A binder for this site on a eukaryotic thioredoxin has to accommodate two kinds of chemistry side by side: a large tryptophan ring and a charged aspartate, bordered by mostly nonpolar helix and loop residues. The binder here is a nanobody. All structures and binding outcomes below come from computation, and none has been measured.

Target sequence: MVVKELTSKTDFDHAIQADKLVVIDFYATWCGPCRMISPYLEELSSDATLNEKGVLFYKVDVDKLADVAQEVGITAMPTFICYRKGKKVEELVGASKDRLKHMIEKNA

Starting nanobody: QVQLQESGGGLVQAGGSLRLSCAVSGIIFSEYAFYWYRQAPGKQRELVAIISISSLTFYADSAKGRFTISRDNTKNTVYLQMDNLKPEDTAVYYCNAQTEDDEYWGQGTQVTVSS

This is the structural model for those sequences.
Amino acid sequence: MVVKELTSKTDFDHAIQADKLVVIDFYATWCGPCRMISPYLEELSSDATLNEKGVLFYKVDVDKLADVAQEVGITAMPTFICYRKGKKVEELVGASKDRLKHMIEKNA
Amino acid sequence: QVQLQESGGGLVQAGGSLRLSCAVSGIIFSEYAFYWYRQAPGKQRELVAIISISSLTFYADSAKGRFTISRDNTKNTVYLQMDNLKPEDTAVYYCNAQTEDDEYWGQGTQVTVSS
Repeated sequence: MVVKELTSKTDFDHAIQADKLVVIDFYATWCGPCRMISPYLEELSSDATLNEKGVLFYKVDVDKLADVAQEVGITAMPTFICYRKGKKVEELVGASKDRLKHMIEKNA
Repeated sequence: QVQLQESGGGLVQAGGSLRLSCAVSGIIFSEYAFYWYRQAPGKQRELVAIISISSLTFYADSAKGRFTISRDNTKNTVYLQMDNLKPEDTAVYYCNAQTEDDEYWGQGTQVTVSS
């Protein structure tokens, strides 16, 4: 029901193992497009249909978890990655609200 | 007062290399992400490269494989190493510093690549 900040690699590795769709927002505080789309992702995290399907929402600050960002291969921001059972399902680079919603609904 | 002072531009033959520097004062250097932008005559300013607070690097497609952004926190300086230069790289190159709340620009340095 809220986009939760992941603050360690251990928490990241644990979060992506869920048997539900896990949506991770890779962002930076200095990234304008990241700030513009963040409220929309928060809105999606409160969507009743997505919550009923058990979709989990997280965010990662690439400067605080640089090792995770490097390991995942983040090349632009924002990047949204969907995981299920530790595997990448789909990735969206950029701050498109429509494409973000579509990706999450399609894989939920 | 905040100053971003670019240097290292000039005239270079196609296929050559240049290293741009951006000397920074008046801010806490380690708290900022830095950008290189460029602007050719009659064109919009475009992103070239970014280096994050944690030194992660990001590149525009036109720069990938040829340009390298770096930072030296002990010298408060950002660099852009430009290799295999092409005439289309001719532009004024600008250093830019950003946080969540602040943005500062340098004055720019001219890079001219002759064929």

Numbering is sequential along each chain and follows no antibody scheme. At the start, binder residues A33 and Y35 in CDR1 and I50, S52 and I53 in CDR2 surround target W30. Binder S52, I53 and S54 hydrogen-bond to target D63. Further along CDR2, L56 rests on target V62, A66 and Q70, and F58 covers the target loop from I74 to M77. In CDR3, E100 touches target T29. Every substitution is in the binder, and each variant is compared with the baseline, the best design up to that point.

With Y35A+S52N, computed binding goes down sharply. Both original residues lie against target W30, and S52 also bonds to D63. The variant has no reliable pose, so the lost ring and the larger polar side chain cannot be judged separately.

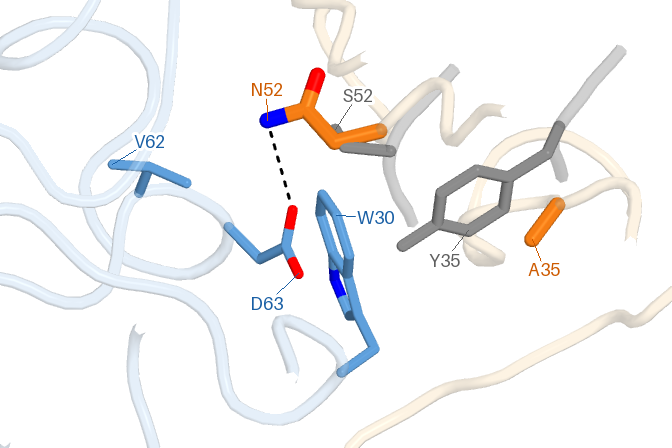
Y35A and S52N near target W30, V62 and D63, with old side chains gray, new ones orange and target residues blue. In every panel, a dashed line is a polar contact in that particular model; a bond that most other predictions lack is treated as absent in the text.

Q98I+D101H is superior by the score and becomes the baseline. In CDR3, position 98 only grazes target W30 before and after, and position 101 has no consistent target contact. The contacts do not explain the gain or show which substitution supplies it.

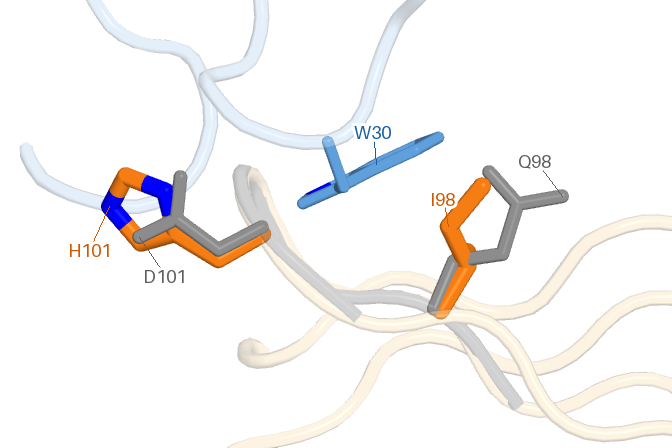
Q98I and D101H, shown with target W30.

Predicted affinity decreases steeply for S52R+S54P, which cannot be placed with confidence. Both serines bond to target D63 in the baseline. Arginine may be too long for position 52 despite its complementary charge, and proline has neither a hydroxyl nor a backbone NH to donate.

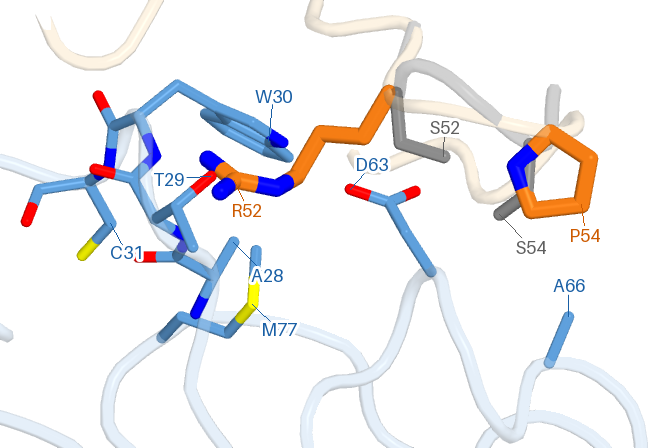
S52R and S54P laid onto the earlier design's pose, near target W30, D63 and M77.

F58I is expected to hurt considerably. In the baseline, the phenyl ring spans target I74, T75 and M77. Isoleucine reaches only T75 and A76, and binder L56 also loses target A66. Hydrophobicity alone seems insufficient here, and the loop probably needs the breadth of the ring.

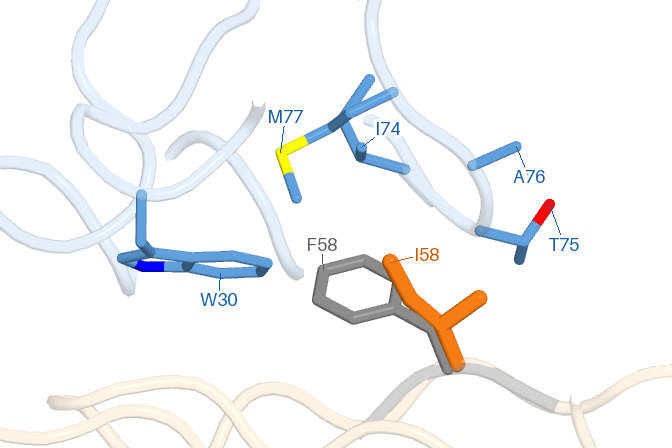
F58I beside target I74, T75, A76 and M77.

Y35I+I53R is inferior by the score. Isoleucine at 35 gives up the tyrosine's contact with target W30. Arginine at 53 keeps the backbone hydrogen bond to D63 but no longer packs against W30 or D63. Either loss could be responsible.

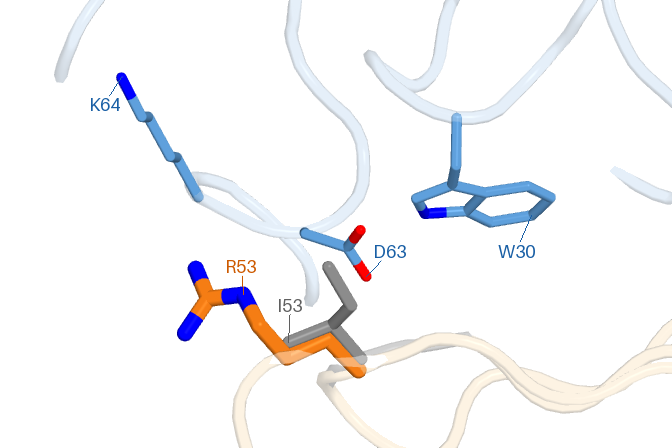
I53R with target W30, D63 and K64.

I53H alone sends computed binding far down and leaves the pose uncertain. The isoleucine it replaces fits against both target W30 and D63, and a flat, polar imidazole is probably a poor stand-in for that branched hydrocarbon.

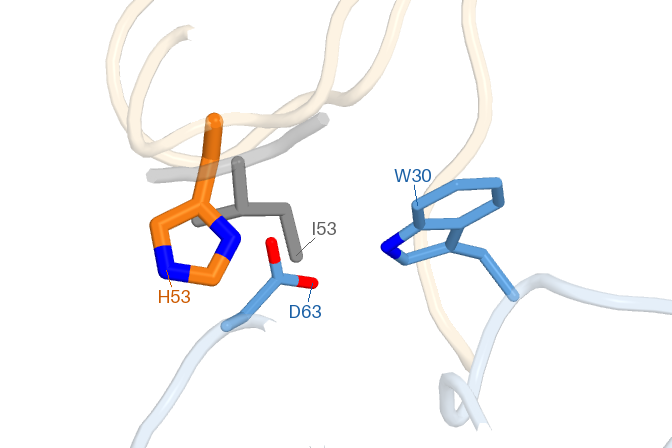
I53H beside target W30 and D63.

For I53V+F58D, predicted affinity decreases greatly, and no dependable pose emerges. Valine shortens the side chain next to target W30 and D63, while aspartate puts a charge where a ring covered I74 and M77. The aspartate is the more drastic change, but valine is not tested alone.

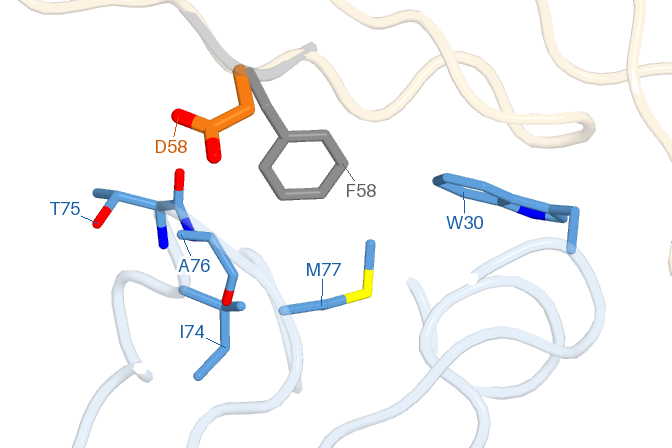
F58D laid onto the earlier design's pose, near target I74, T75, A76 and M77.

S54A makes computed binding go up and is carried forward. Alanine loses the hydroxyl's hydrogen bond to target D63 but keeps the backbone bond and the packing, and binder I98 now settles against W30. The hydroxyl appears dispensable, perhaps because its bond barely repays the cost of shedding water.

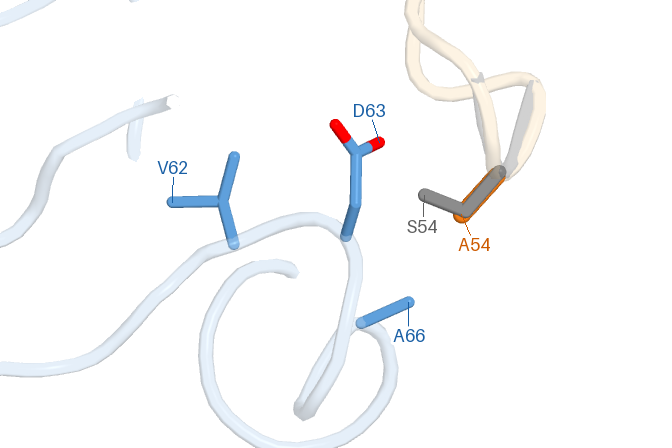
S54A near target V62, D63 and A66.

L56N is markedly inferior by the score. Leucine lies across target V62, A66 and Q70, whereas asparagine keeps only A66 and hydrogen-bonds to D63, including its backbone. The pose shifts: binder F58 gains target V62 and binder E100 gains target R35, but I53 and A54 lose their backbone bonds to D63, and I53 stops packing on it. The new bonds seem to come at the expense of a better arrangement.

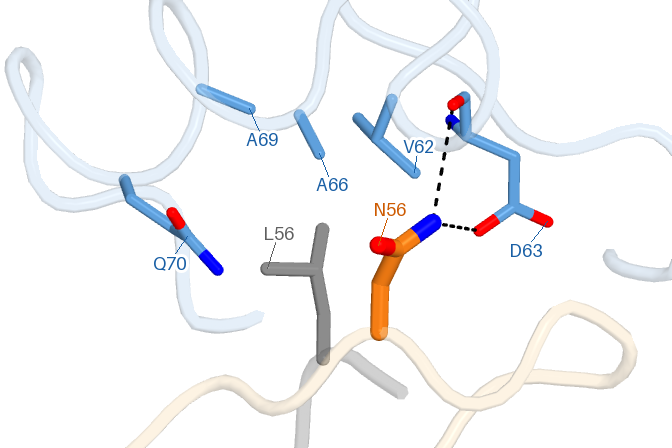
L56N among target V62, D63, A66, A69 and Q70.

S52R+A54N is expected to hurt badly, and its placement is unresolved. Two small residues next to target D63 grow at once, and the serine hydroxyl is removed. Crowding is plausible, though it cannot be assigned to either position.

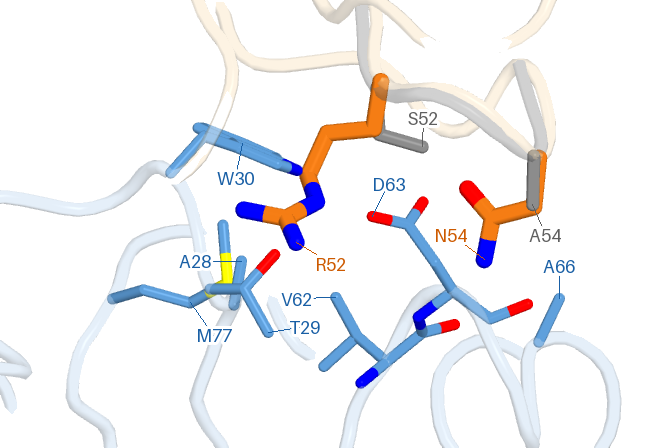
S52R and A54N laid onto the earlier design's pose, near target W30, V62 and D63.

Computed binding goes down a long way with F58Y+I98E, again without a trustworthy pose. The pair adds a hydroxyl to the ring covering target I74, T75 and M77 and puts a carboxylate where isoleucine meets W30. Either could be costly to bury.

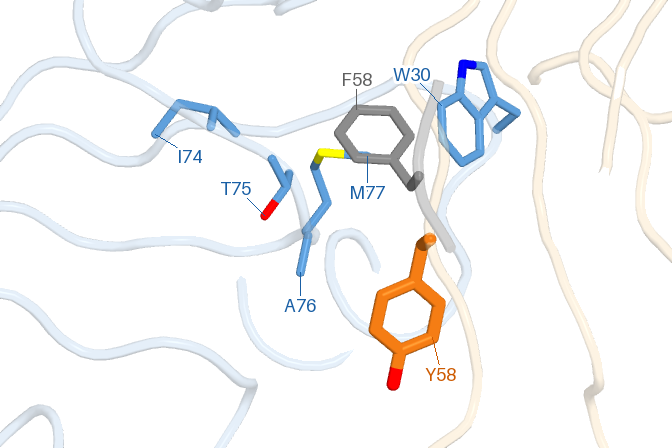
F58Y beside the target loop from I74 to M77.

Predicted affinity increases with Y35I+T99S, which becomes the baseline. Position 35 again loses its contact with target W30, and position 99 only brushes that ring as either threonine or serine. The contacts offer no reason for the gain. Y35 is evidently not essential, which points toward I53R as the liability in the earlier Y35I+I53R pair.

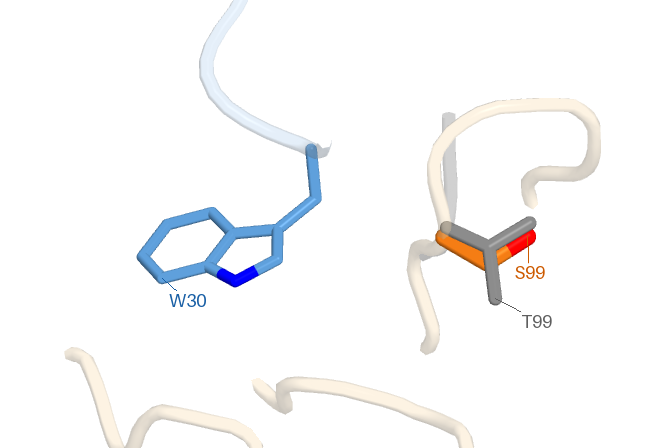
T99S near target W30.

L56Y+E100L is far inferior by the score. It replaces both the leucine on target V62, A66 and Q70 and the glutamate on T29. With no credible pose to inspect, the effects of added bulk and lost charge remain entangled.

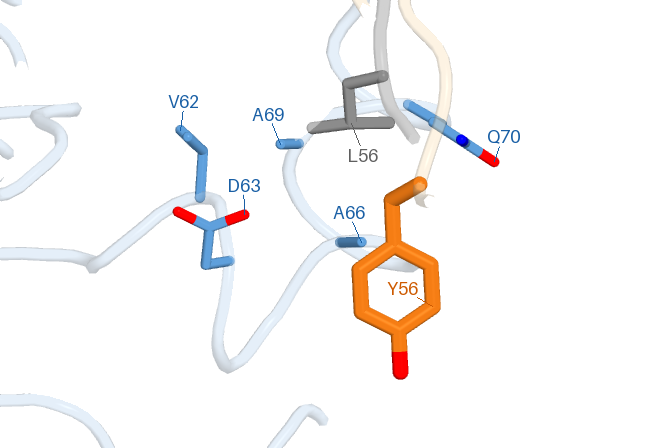
L56Y with target V62, D63, A66, A69 and Q70.

With I98Y, predicted affinity decreases substantially. Isoleucine packs against target W30, but tyrosine hardly reaches it. Aromatic rings often pair well with tryptophan, yet this one may be too large or rigid to adopt a suitable angle.

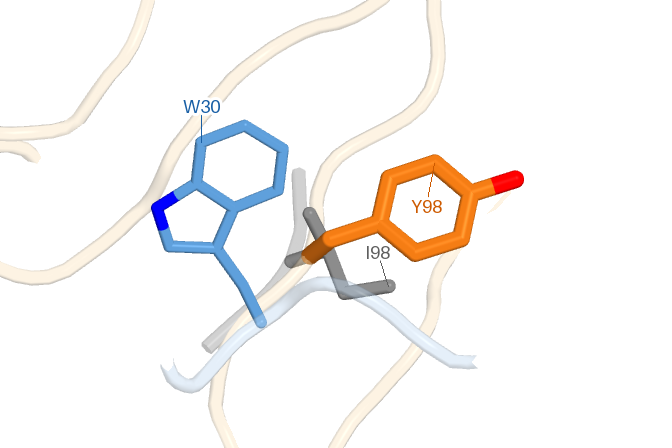
I98Y beside target W30.

S52L is expected to hurt severely, and the complex has no well-defined pose. Serine touches target W30 while bonding to D63, and leucine is both larger and unable to make that bond. Together with the asparagine and arginine variants, this suggests a tight space suited to a small hydrogen-bond donor.

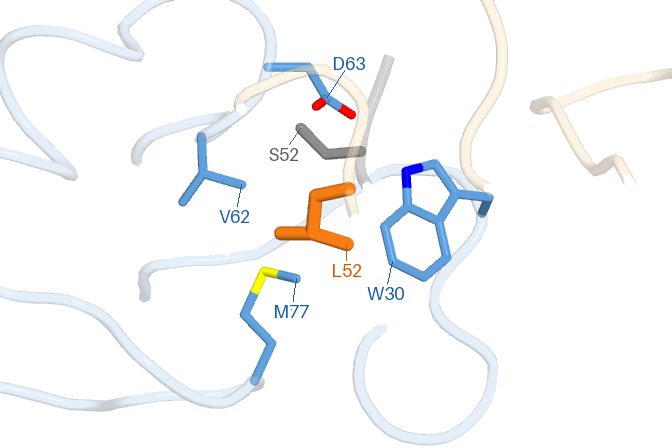
S52L among target W30, V62, D63 and M77.

I98L leaves computed binding about level, so the baseline keeps isoleucine. Leucine also packs against target W30, suggesting that aliphatic character and size matter more here than where the chain branches.

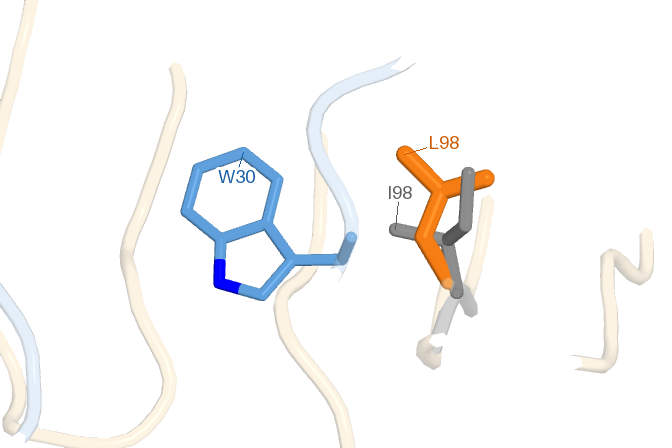
I98L beside target W30.

Computed binding goes down heavily for L56Y+S99K. Tyrosine keeps target Q70, trades V62 and A66 for A69, and hydrogen-bonds to the backbone of A69 and I74, while binder F58 gains A76. Lysine at 99, like serine, only skims W30. Leaving the V62 and A66 patch may be the cost, as both L56Y pairs fare poorly, but the lysine could contribute.

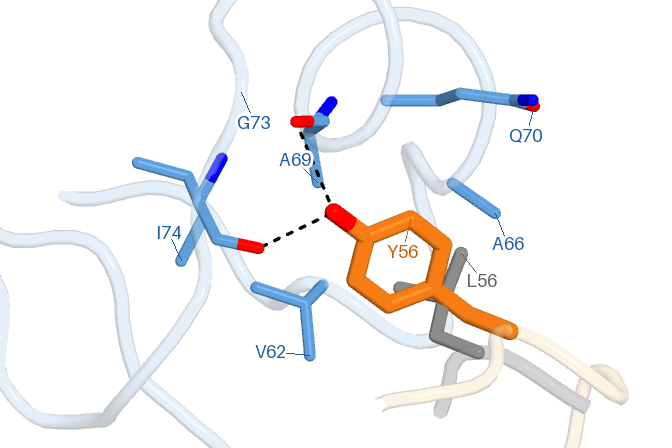
L56Y with target V62, A66, A69, Q70 and I74.

The best design overall carries Y35I, S54A, Q98I, T99S and D101H. Its computed binding is far above that of the starting nanobody, and its interface is predicted with confidence.

Final nanobody: QVQLQESGGGLVQAGGSLRLSCAVSGIIFSEYAFIWYRQAPGKQRELVAIISIASLTFYADSAKGRFTISRDNTKNTVYLQMDNLKPEDTAVYYCNAISEHDEYWGQGTQVTVSS

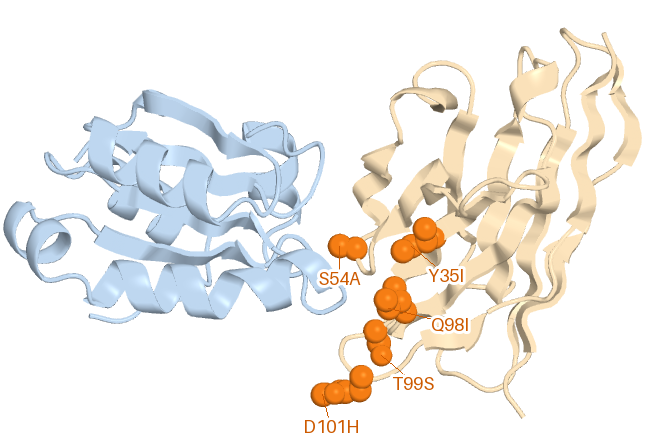
The final complex, with the target pale blue, the binder pale orange and side chains that differ from the start as orange spheres.

The predictions favor a binder that surrounds target W30 with compact, mostly aliphatic side chains and holds target D63 with small residues and backbone bonds. CDR2 carries most of this interface. It does best with serine at 52, isoleucine at 53, alanine at 54, leucine at 56 against target V62 and A66, and phenylalanine at 58 across the loop from I74 to M77. In CDR3, isoleucine or leucine at 98 suits target W30. Binder A33, I50 and E100 also make contact, but none is varied alone, so their preferences remain open.

The predictions argue against bulk at 52, histidine or probably arginine at 53, a polar replacement at 56, loss of the ring at 58 and tyrosine at 98. Extra hydrogen bonds bring no predicted benefit in the variants where they displace nonpolar packing.